A glutamate sits on a helix of the heavy-metal-associated domain protein from Clostridium, with other acidic residues, a lysine and a patch of aliphatic side chains nearby. This mixed surface is the target site for a nanobody. All structures and effects on binding described here are a model's informed guesses, computed rather than measured.

Target sequence: MGIKEKMINQIIKIKVKEIRKGQIIFEMKCLKMVSKEFEIYEEFLHKALKKLKGITKVYVDMKERKIAVSFNEDEQDANKVIDWAEEVRCIGVKNSELIASKGKTDLEYVVKTIEKQLDDASKKYS

Starting nanobody: QLQLQESGPGLVKPSETLSLTCTVSGGSVSALFAGWGWIRQPPGKGLEWIGHIYSSEITYYNPSLENRVTISVDTSKNQFSLKLSSVTAADTAVYYCARHRDLYFGQGLGGIDYRGQGTLVTVSS

Backbone model:
């Protein structure tokens, strides 16, 4: 793991800001992120977080560094949602090199690889 | 196998709203790095890109249509839709729903890797 990846891990951290009934607000600590990467991370977080059963709505704003996750309390609990958000973050970081090296030349392989990891990981929280 | 199927009225009166739905099977509208959108082909003319949506925050419309167009996704039904308001005879075309697969969220016809069979919509009194 190089110095650049270590710094990215510190920049892309998710902290619980507020816990509400059926909703958790996360704050992202993103200090050094270029604007063209915002859409890639925003779309990833939005779609990945929603893969967990019981998640009803996800809101991601990379500029405001905010993630809001709404869930059905009958199907999911707040602690599992928090742990899931950290798992999603980790999967994103783990695959950053794959996206950079094959995202243009074999995007379907990249998508299949990441979606399998998300699907497998989500089973831990069902 | 991913399949896209258009549905909706084949005839729309001038000044009304054209409304079409695309049903996705063999895949998910929530798939990573997938945009969902619409293209059309007026009689005797080339393909025209209408727009596509990745999320409510990442949506692209053809500037010539953007004041009349809305594209939305219904994840519970695995569908997405087109609404085109204030139609005229110039909006008569075969309409196709399509998947856009492009990591950098490009605009236009580039990145389309699947499309539906198409449905003719005629705008007439």
């Amino acid at each position: 793991m190089g110095i650049k990846e270590k710094m990215i891990n510190q920049i892309i951290k998710i902290k619980v800001k507020e816990i509400r009934k059926g909703q958790i607000i996360f704050e992202m600590k993103c200090l050094k992120m270029v604007s063209k990467e915002f859409e890639i991370y925003e779309e990833f977080l939005h779609k990945a977080l929603k893969k967990l059963k019981g998640i009803t709505k996800v809101y991601v704003d990379m500029k405001e560094r905010k993630i809001a996750v709404s869930f059905n309390e009958d199907e999911q609990d707040a602690n599992k949602v928090i742990d899931w958000a950290e798992e999603v973050r980790c999967i994103g970081v783990k695959n950053s090199e794959l996206i950079a090296s094959k995202g243009k030349t074999d995007l379907e392989y990249v998508v299949k690889t990441i979606e399998k990891q998300l699907d497998d990981a989500s089973k831990k929280y069902s | 196998q991913l399949q896209l199927q258009e549905s909706g009225p084949g005839l729309v009166k001038p000044s009304e709203t054209l409304s079409l739905t695309c049903t996705v099977s063999g895949g998910s509208v929530s798939a990573l790095f997938a945009g969902w959108g619409w293209i059309r082909q007026p009689p005797g003319k080339g393909l025209e890109w209408i727009g596509h949506i990745y999320s409510s925050e990442i949506t692209y419309y053809n500037p010539s249509l953007e004041n009349r167009v809305t594209i939305s996704v219904d994840t519970s039904k695995n569908q997405f839709s087109l609404k085109l308001s204030s139609v005229t005879a110039a909006d008569t075309a075969v309409y196709y729903c399509a998947r856009h697969r492009d990591l950098y969220f490009g605009q236009g016809l580039g990145g389309i890797d699947y499309r539906g069979q198409g449905t003719l919509v005629t705008v007439s009194s």

Numbering runs sequentially along each chain, which makes that glutamate E43. At the start, the binder's CDR1 lies against target K47 and V111, CDR2 faces target E39, E42 and E43, and CDR3 covers target I40 and L107. Each candidate is made from the baseline, the best design so far, and compared with it.

The first candidate combines A34L in CDR1 with R101F in CDR3. Binder A34 forms a backbone hydrogen bond with target K47, while R101 rests on target L107 and V111 and pairs with E108. Introducing these edits is predicted to lower binding sharply. No reliable complex emerges. Phenylalanine cannot keep the salt bridge and leucine may crowd CDR1, but the two effects cannot be separated.

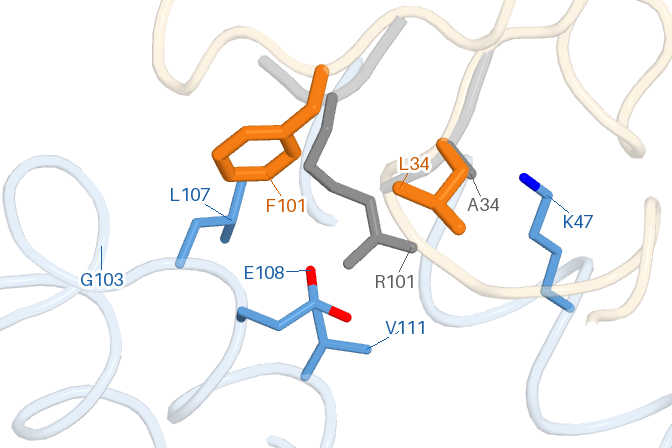
R101F and A34L laid onto the earlier pose near target K47, L107, E108 and V111, with old side chains gray, new ones orange and target residues blue. Dashes in these pictures mark polar contacts in a single prediction; the text goes by what most predictions agree on, which may be fewer bonds.

The next edit, Y104I, replaces a CDR3 tyrosine that lies against target I40 and K104. For this binder, Y104I is expected to hinder binding severely. The nanobody cannot be placed with confidence, perhaps because the shorter, branched side chain fails to cover the same surface in this setting.

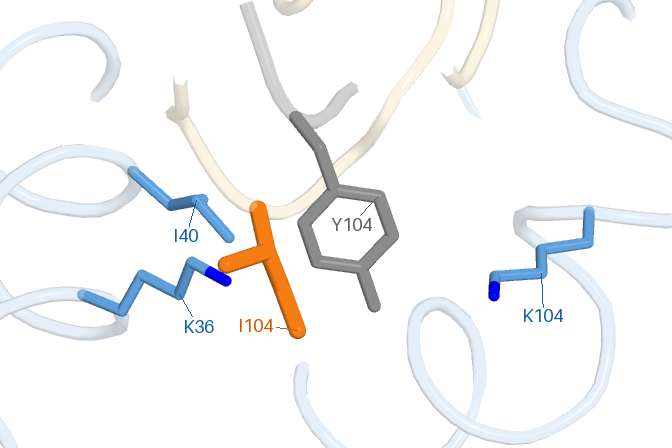
Y104I beside target K36, I40 and K104.

L103Y alters the neighboring leucine, which nestles among target I40, I99, G103 and L107. Bearing this substitution, the binder is predicted to bind far less strongly. Its position becomes uncertain. A long ring ending in a hydroxyl probably suits this compact, nonpolar spot poorly.

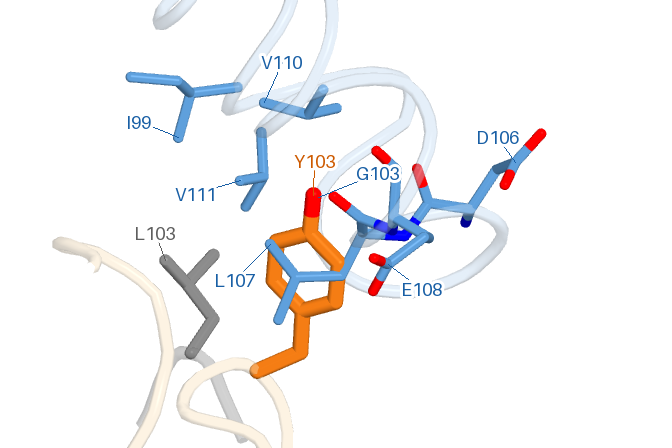
L103Y laid onto the earlier pose near target I99, G103 and L107.

Another candidate changes the same leucine through L103P and adds Q107Y, at a CDR3 position without lasting target contact. As far as predicted binding goes, the pair is highly detrimental. There is no dependable pose to inspect. Proline has less reach than leucine and restricts the backbone, although the tyrosine could also contribute.

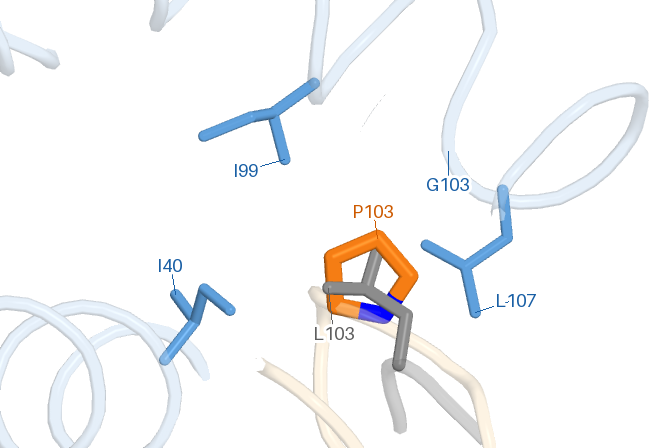
L103P among target I40, I99, G103 and L107.

S30D and A31L in CDR1 come next, together with Y104I. Binder S30 grazes target K47, A31 makes a backbone hydrogen bond to it, and Y104 contacts target I40 and K104. Note on this trio: predicted binding goes up, and all three edits enter the baseline.

Binder D30 now lies against target K47, L31 brushes target E43 and V111, and I104 has no stable partner. Binder L32 trades its contact with target F44 and its bond to E115 for contacts with E43 and K47. Binder Y54 also reaches target E43, while A34 loses its bond to K47. Since Y104I alone fares badly, the CDR1 edits presumably compensate, plausibly by placing an acid beside the lysine.

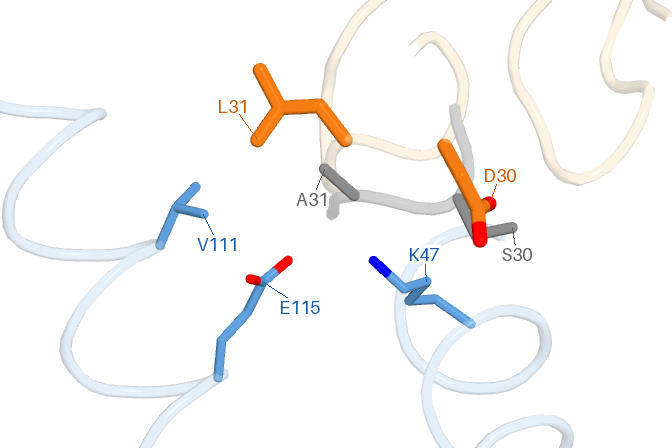
S30D and A31L near target K47, V111 and E115.

D30S returns serine to the place where aspartate meets target K47. For this variant, the computed strength of binding shrinks greatly. A convincing pose is no longer found. The reversal isolates the aspartate's importance in this baseline and suggests that a small neutral hydroxyl cannot stand in for its charge.

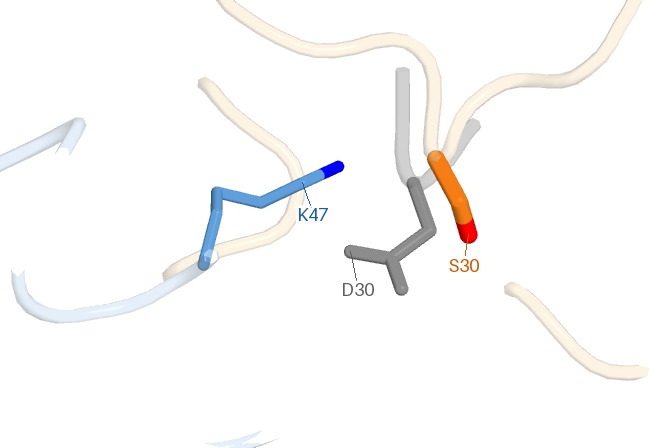
D30S beside target K47.

In CDR2, I58R replaces an isoleucine resting on target E39. Introducing I58R is predicted to raise binding, and the edit is carried forward. Arginine keeps that contact and forms salt bridges with target E42 and E43, so charge complementarity is the likely benefit. Elsewhere, binder D30 now makes a salt bridge with target K47, while L32 loses its packing against target E43 and F33 its backbone bond there.

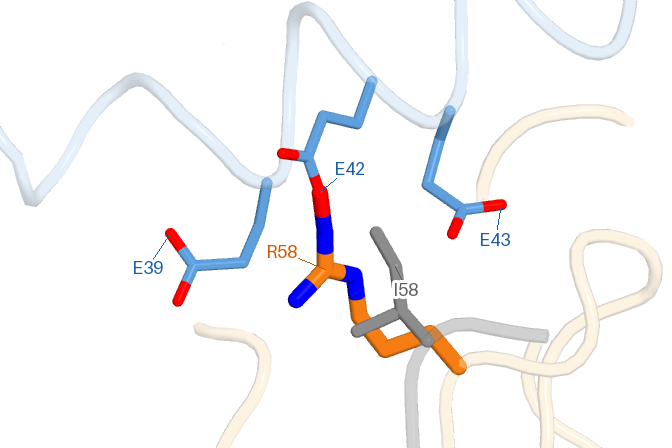
I58R facing target E39, E42 and E43.

S56H and Y60N also fall in CDR2. Binder S56 hydrogen-bonds to target E43 and touches H46, whereas Y60 only skims target E39. For this binder, the combination greatly hinders modelled binding. Histidine retains the H46 contact without the hydrogen bond, and asparagine finds no steady partner. Target E43 also loses its contact with binder Y54 and its bridge to R58, and binder L103 leaves target I40. Disruption around E43 may explain much of the cost.

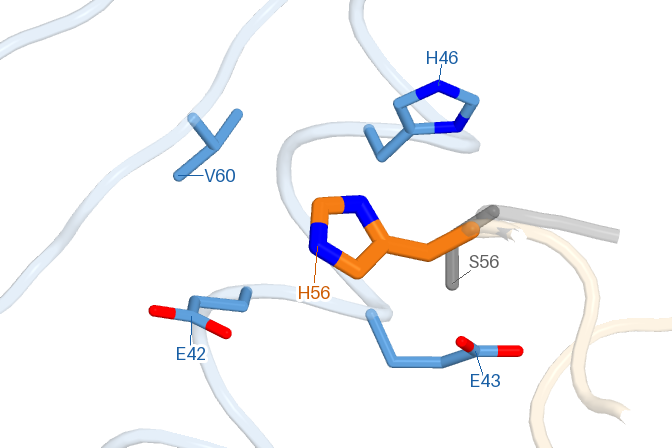
S56H near target E42, E43 and H46.

The following candidate carries D102G, L103F and I104G in CDR3. Binder D102 grazes target L107, L103 sits against target I40, G103 and L107, and I104 makes no lasting contact. Bearing these substitutions, the binder is expected to bind with about the same strength, so the baseline stands. Phenylalanine adds target I99, and the glycines gain nothing. Binder L32 loses target I114, and R58 loses its bridge to E43. Gains and losses may roughly cancel.

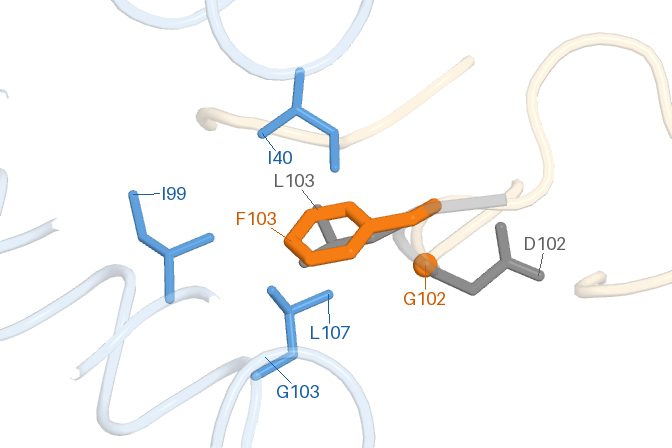
L103F and D102G with target I40, I99, G103 and L107.

R58Y exchanges the arginine that touches target E39 and pairs with E42 and E43. As far as computed binding goes, R58Y is strongly detrimental. Tyrosine lies against E39 and E42 and hydrogen-bonds to the latter, but the salt bridges disappear, as does that between binder D30 and target K47. A neutral donor seems a poor substitute for a cation among these acids.

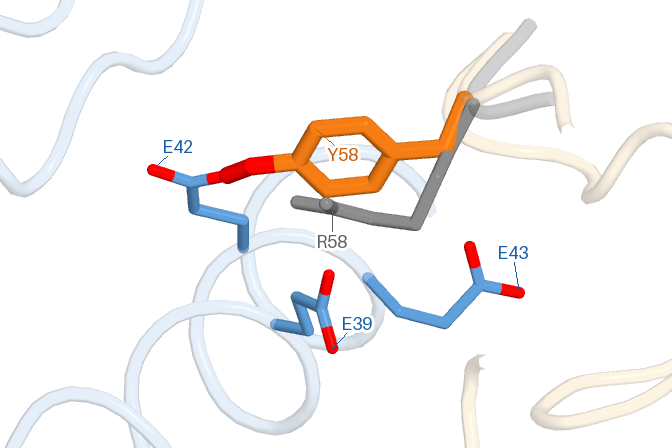
R58Y facing target E39, E42 and E43.

L103F is next paired with Q107S. The leucine contacts target I40, G103 and L107, while the glutamine has no regular partner. For this variant, the predicted strength of binding shrinks markedly. The ring reaches target I99 and K104 as well, and binder Y60 settles on target E39, but R58 loses its bridge to E43. That bridge is also absent from the neutral candidate containing L103F, so the contacts do not explain the difference.

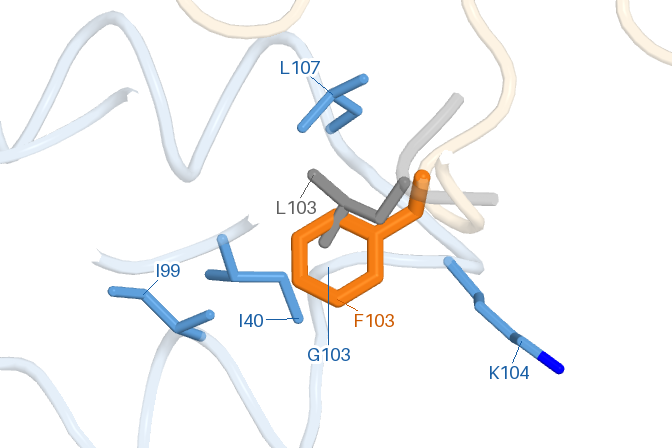
L103F among target I40, I99, G103, K104 and L107.

D30M replaces the CDR1 aspartate that holds target K47 through a backbone hydrogen bond and a salt bridge. Introducing D30M is expected to lower binding. Methionine preserves the backbone bond but loses the bridge, which again points to the negative charge as useful.

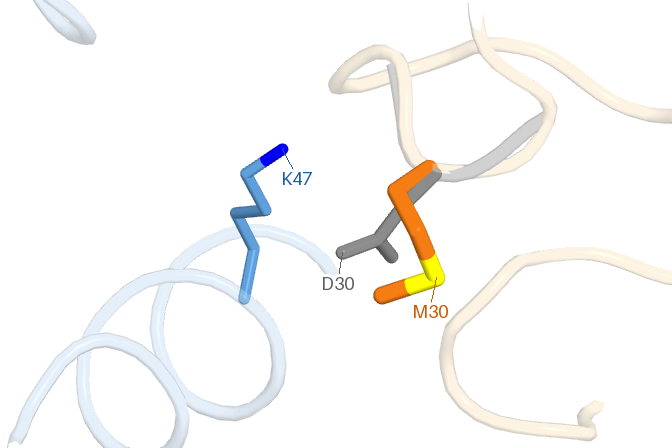
D30M beside target K47.

S56H now appears alone, replacing the serine that bonds to target E43 and touches H46. For this binder, the edit is predicted to hinder binding greatly. Histidine contacts both residues and keeps a hydrogen bond to E43, which also gains bonds from binder S55 but loses its bridge to R58. Both S56H candidates lose that bridge, hinting that the larger ring competes with the arginine for room.

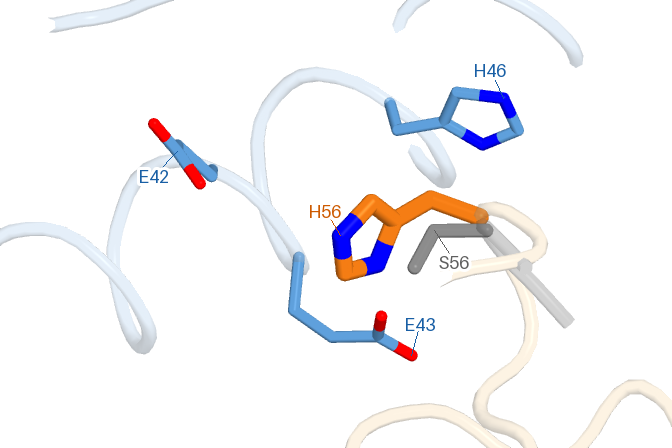
S56H with target E42, E43 and H46.

D102G and G106N change a CDR3 aspartate that brushes target L107 and a glycine with no sustained contact. Bearing these substitutions, the binder is modelled to bind more strongly, and it becomes the baseline. Neither position gains a contact, although binder R58 adds a salt bridge to target E39 and L32 loses target I114. Altered loop shape or removal of an acid near target E108 might help, but neither edit can be credited alone.

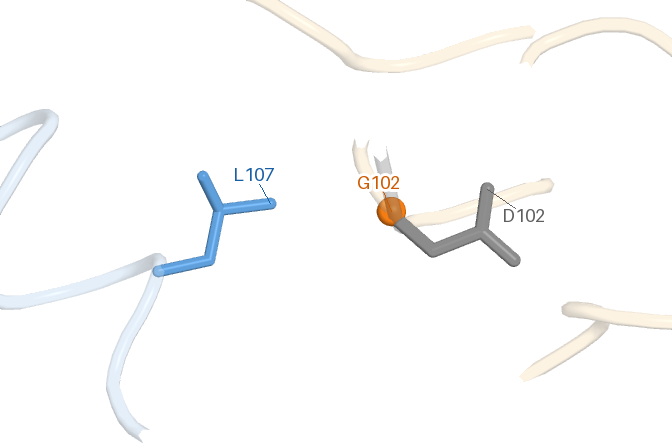
D102G beside target L107.

F105N replaces the CDR3 ring lying across target E39, I40 and E43. As far as predicted binding goes, the edit is severely detrimental. No trustworthy pose remains. A small polar amide presumably cannot cover the isoleucine and the glutamates' carbon stems as phenylalanine does.

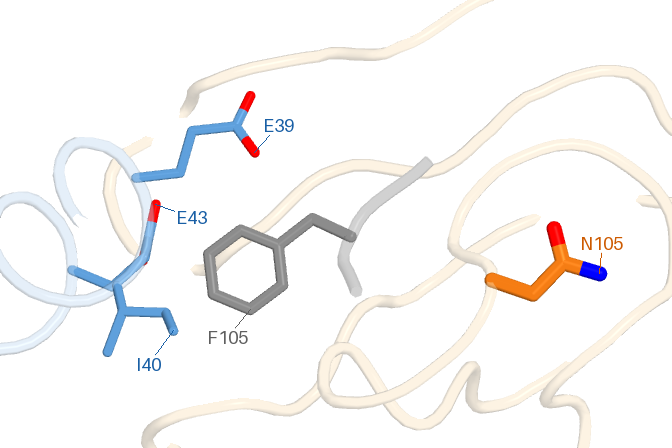
F105N laid onto the earlier pose near target E39, I40 and E43.

H100L, L103F and N106S come together in CDR3. Of the old residues, only L103 steadily touches the target, at I40, G103 and L107. Note on this combination: computed binding goes down steeply. The pose shifts, and phenylalanine gains target I99 but loses L107, while the other edited positions stay out of contact. Despite new contacts elsewhere, binder D30 loses its backbone bond to target K47, F33 its contact with E43, and R58 its bridge to E39. The edits may jointly reshape the loop and displace the nanobody.

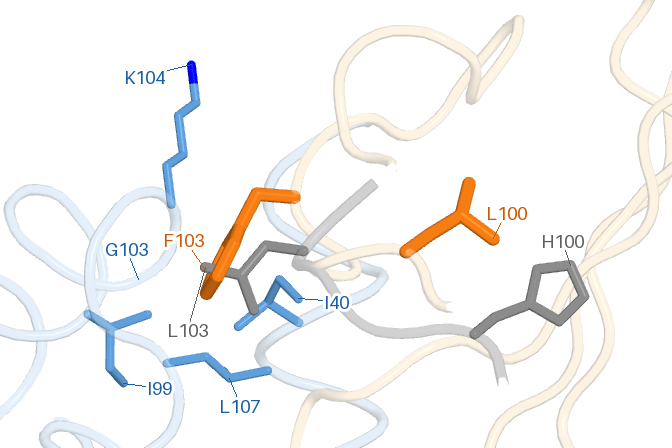
L103F and H100L with target I40, I99, G103, K104 and L107.

The best design is the candidate that adds D102G and G106N to S30D, A31L, Y104I and I58R. Its interface is confidently modelled, and its predicted binding is far better than that of the start.

Final sequence: QLQLQESGPGLVKPSETLSLTCTVSGGSVDLLFAGWGWIRQPPGKGLEWIGHIYSSERTYYNPSLENRVTISVDTSKNQFSLKLSSVTAADTAVYYCARHRGLIFNQGLGGIDYRGQGTLVTVSS

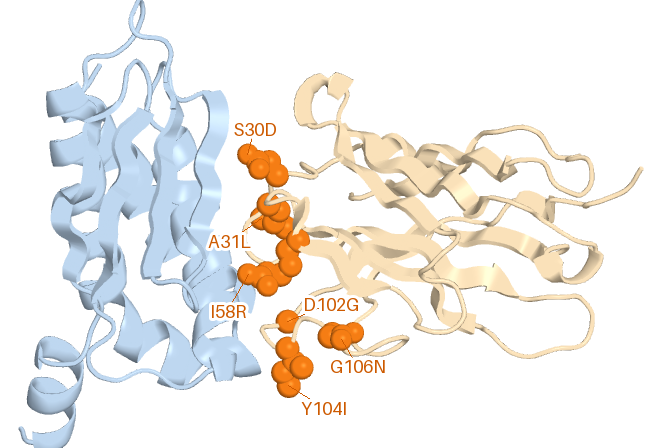
The final complex, with the target pale blue, the binder pale orange and side chains that differ from the start as orange spheres.

The predictions favor a binder that matches this target's charges and covers its nonpolar patch. They prefer aspartate at binder position 30 opposite target K47, arginine at 58 among target E39, E42 and E43, and a small hydrogen-bonding serine at 56. Binder L103 and F105 supply hydrophobic cover around target I40. Binder L32 and F33 extend that cover and R101 pairs with target E108, though none of these three is tested alone. The changes to avoid are neutralizing position 30 or 58, placing histidine at 56, and making 105 small and polar. At binder position 103, leucine remains the safest choice, since no candidate with an aromatic ring or proline there improves predicted binding, even when it touches more of the target.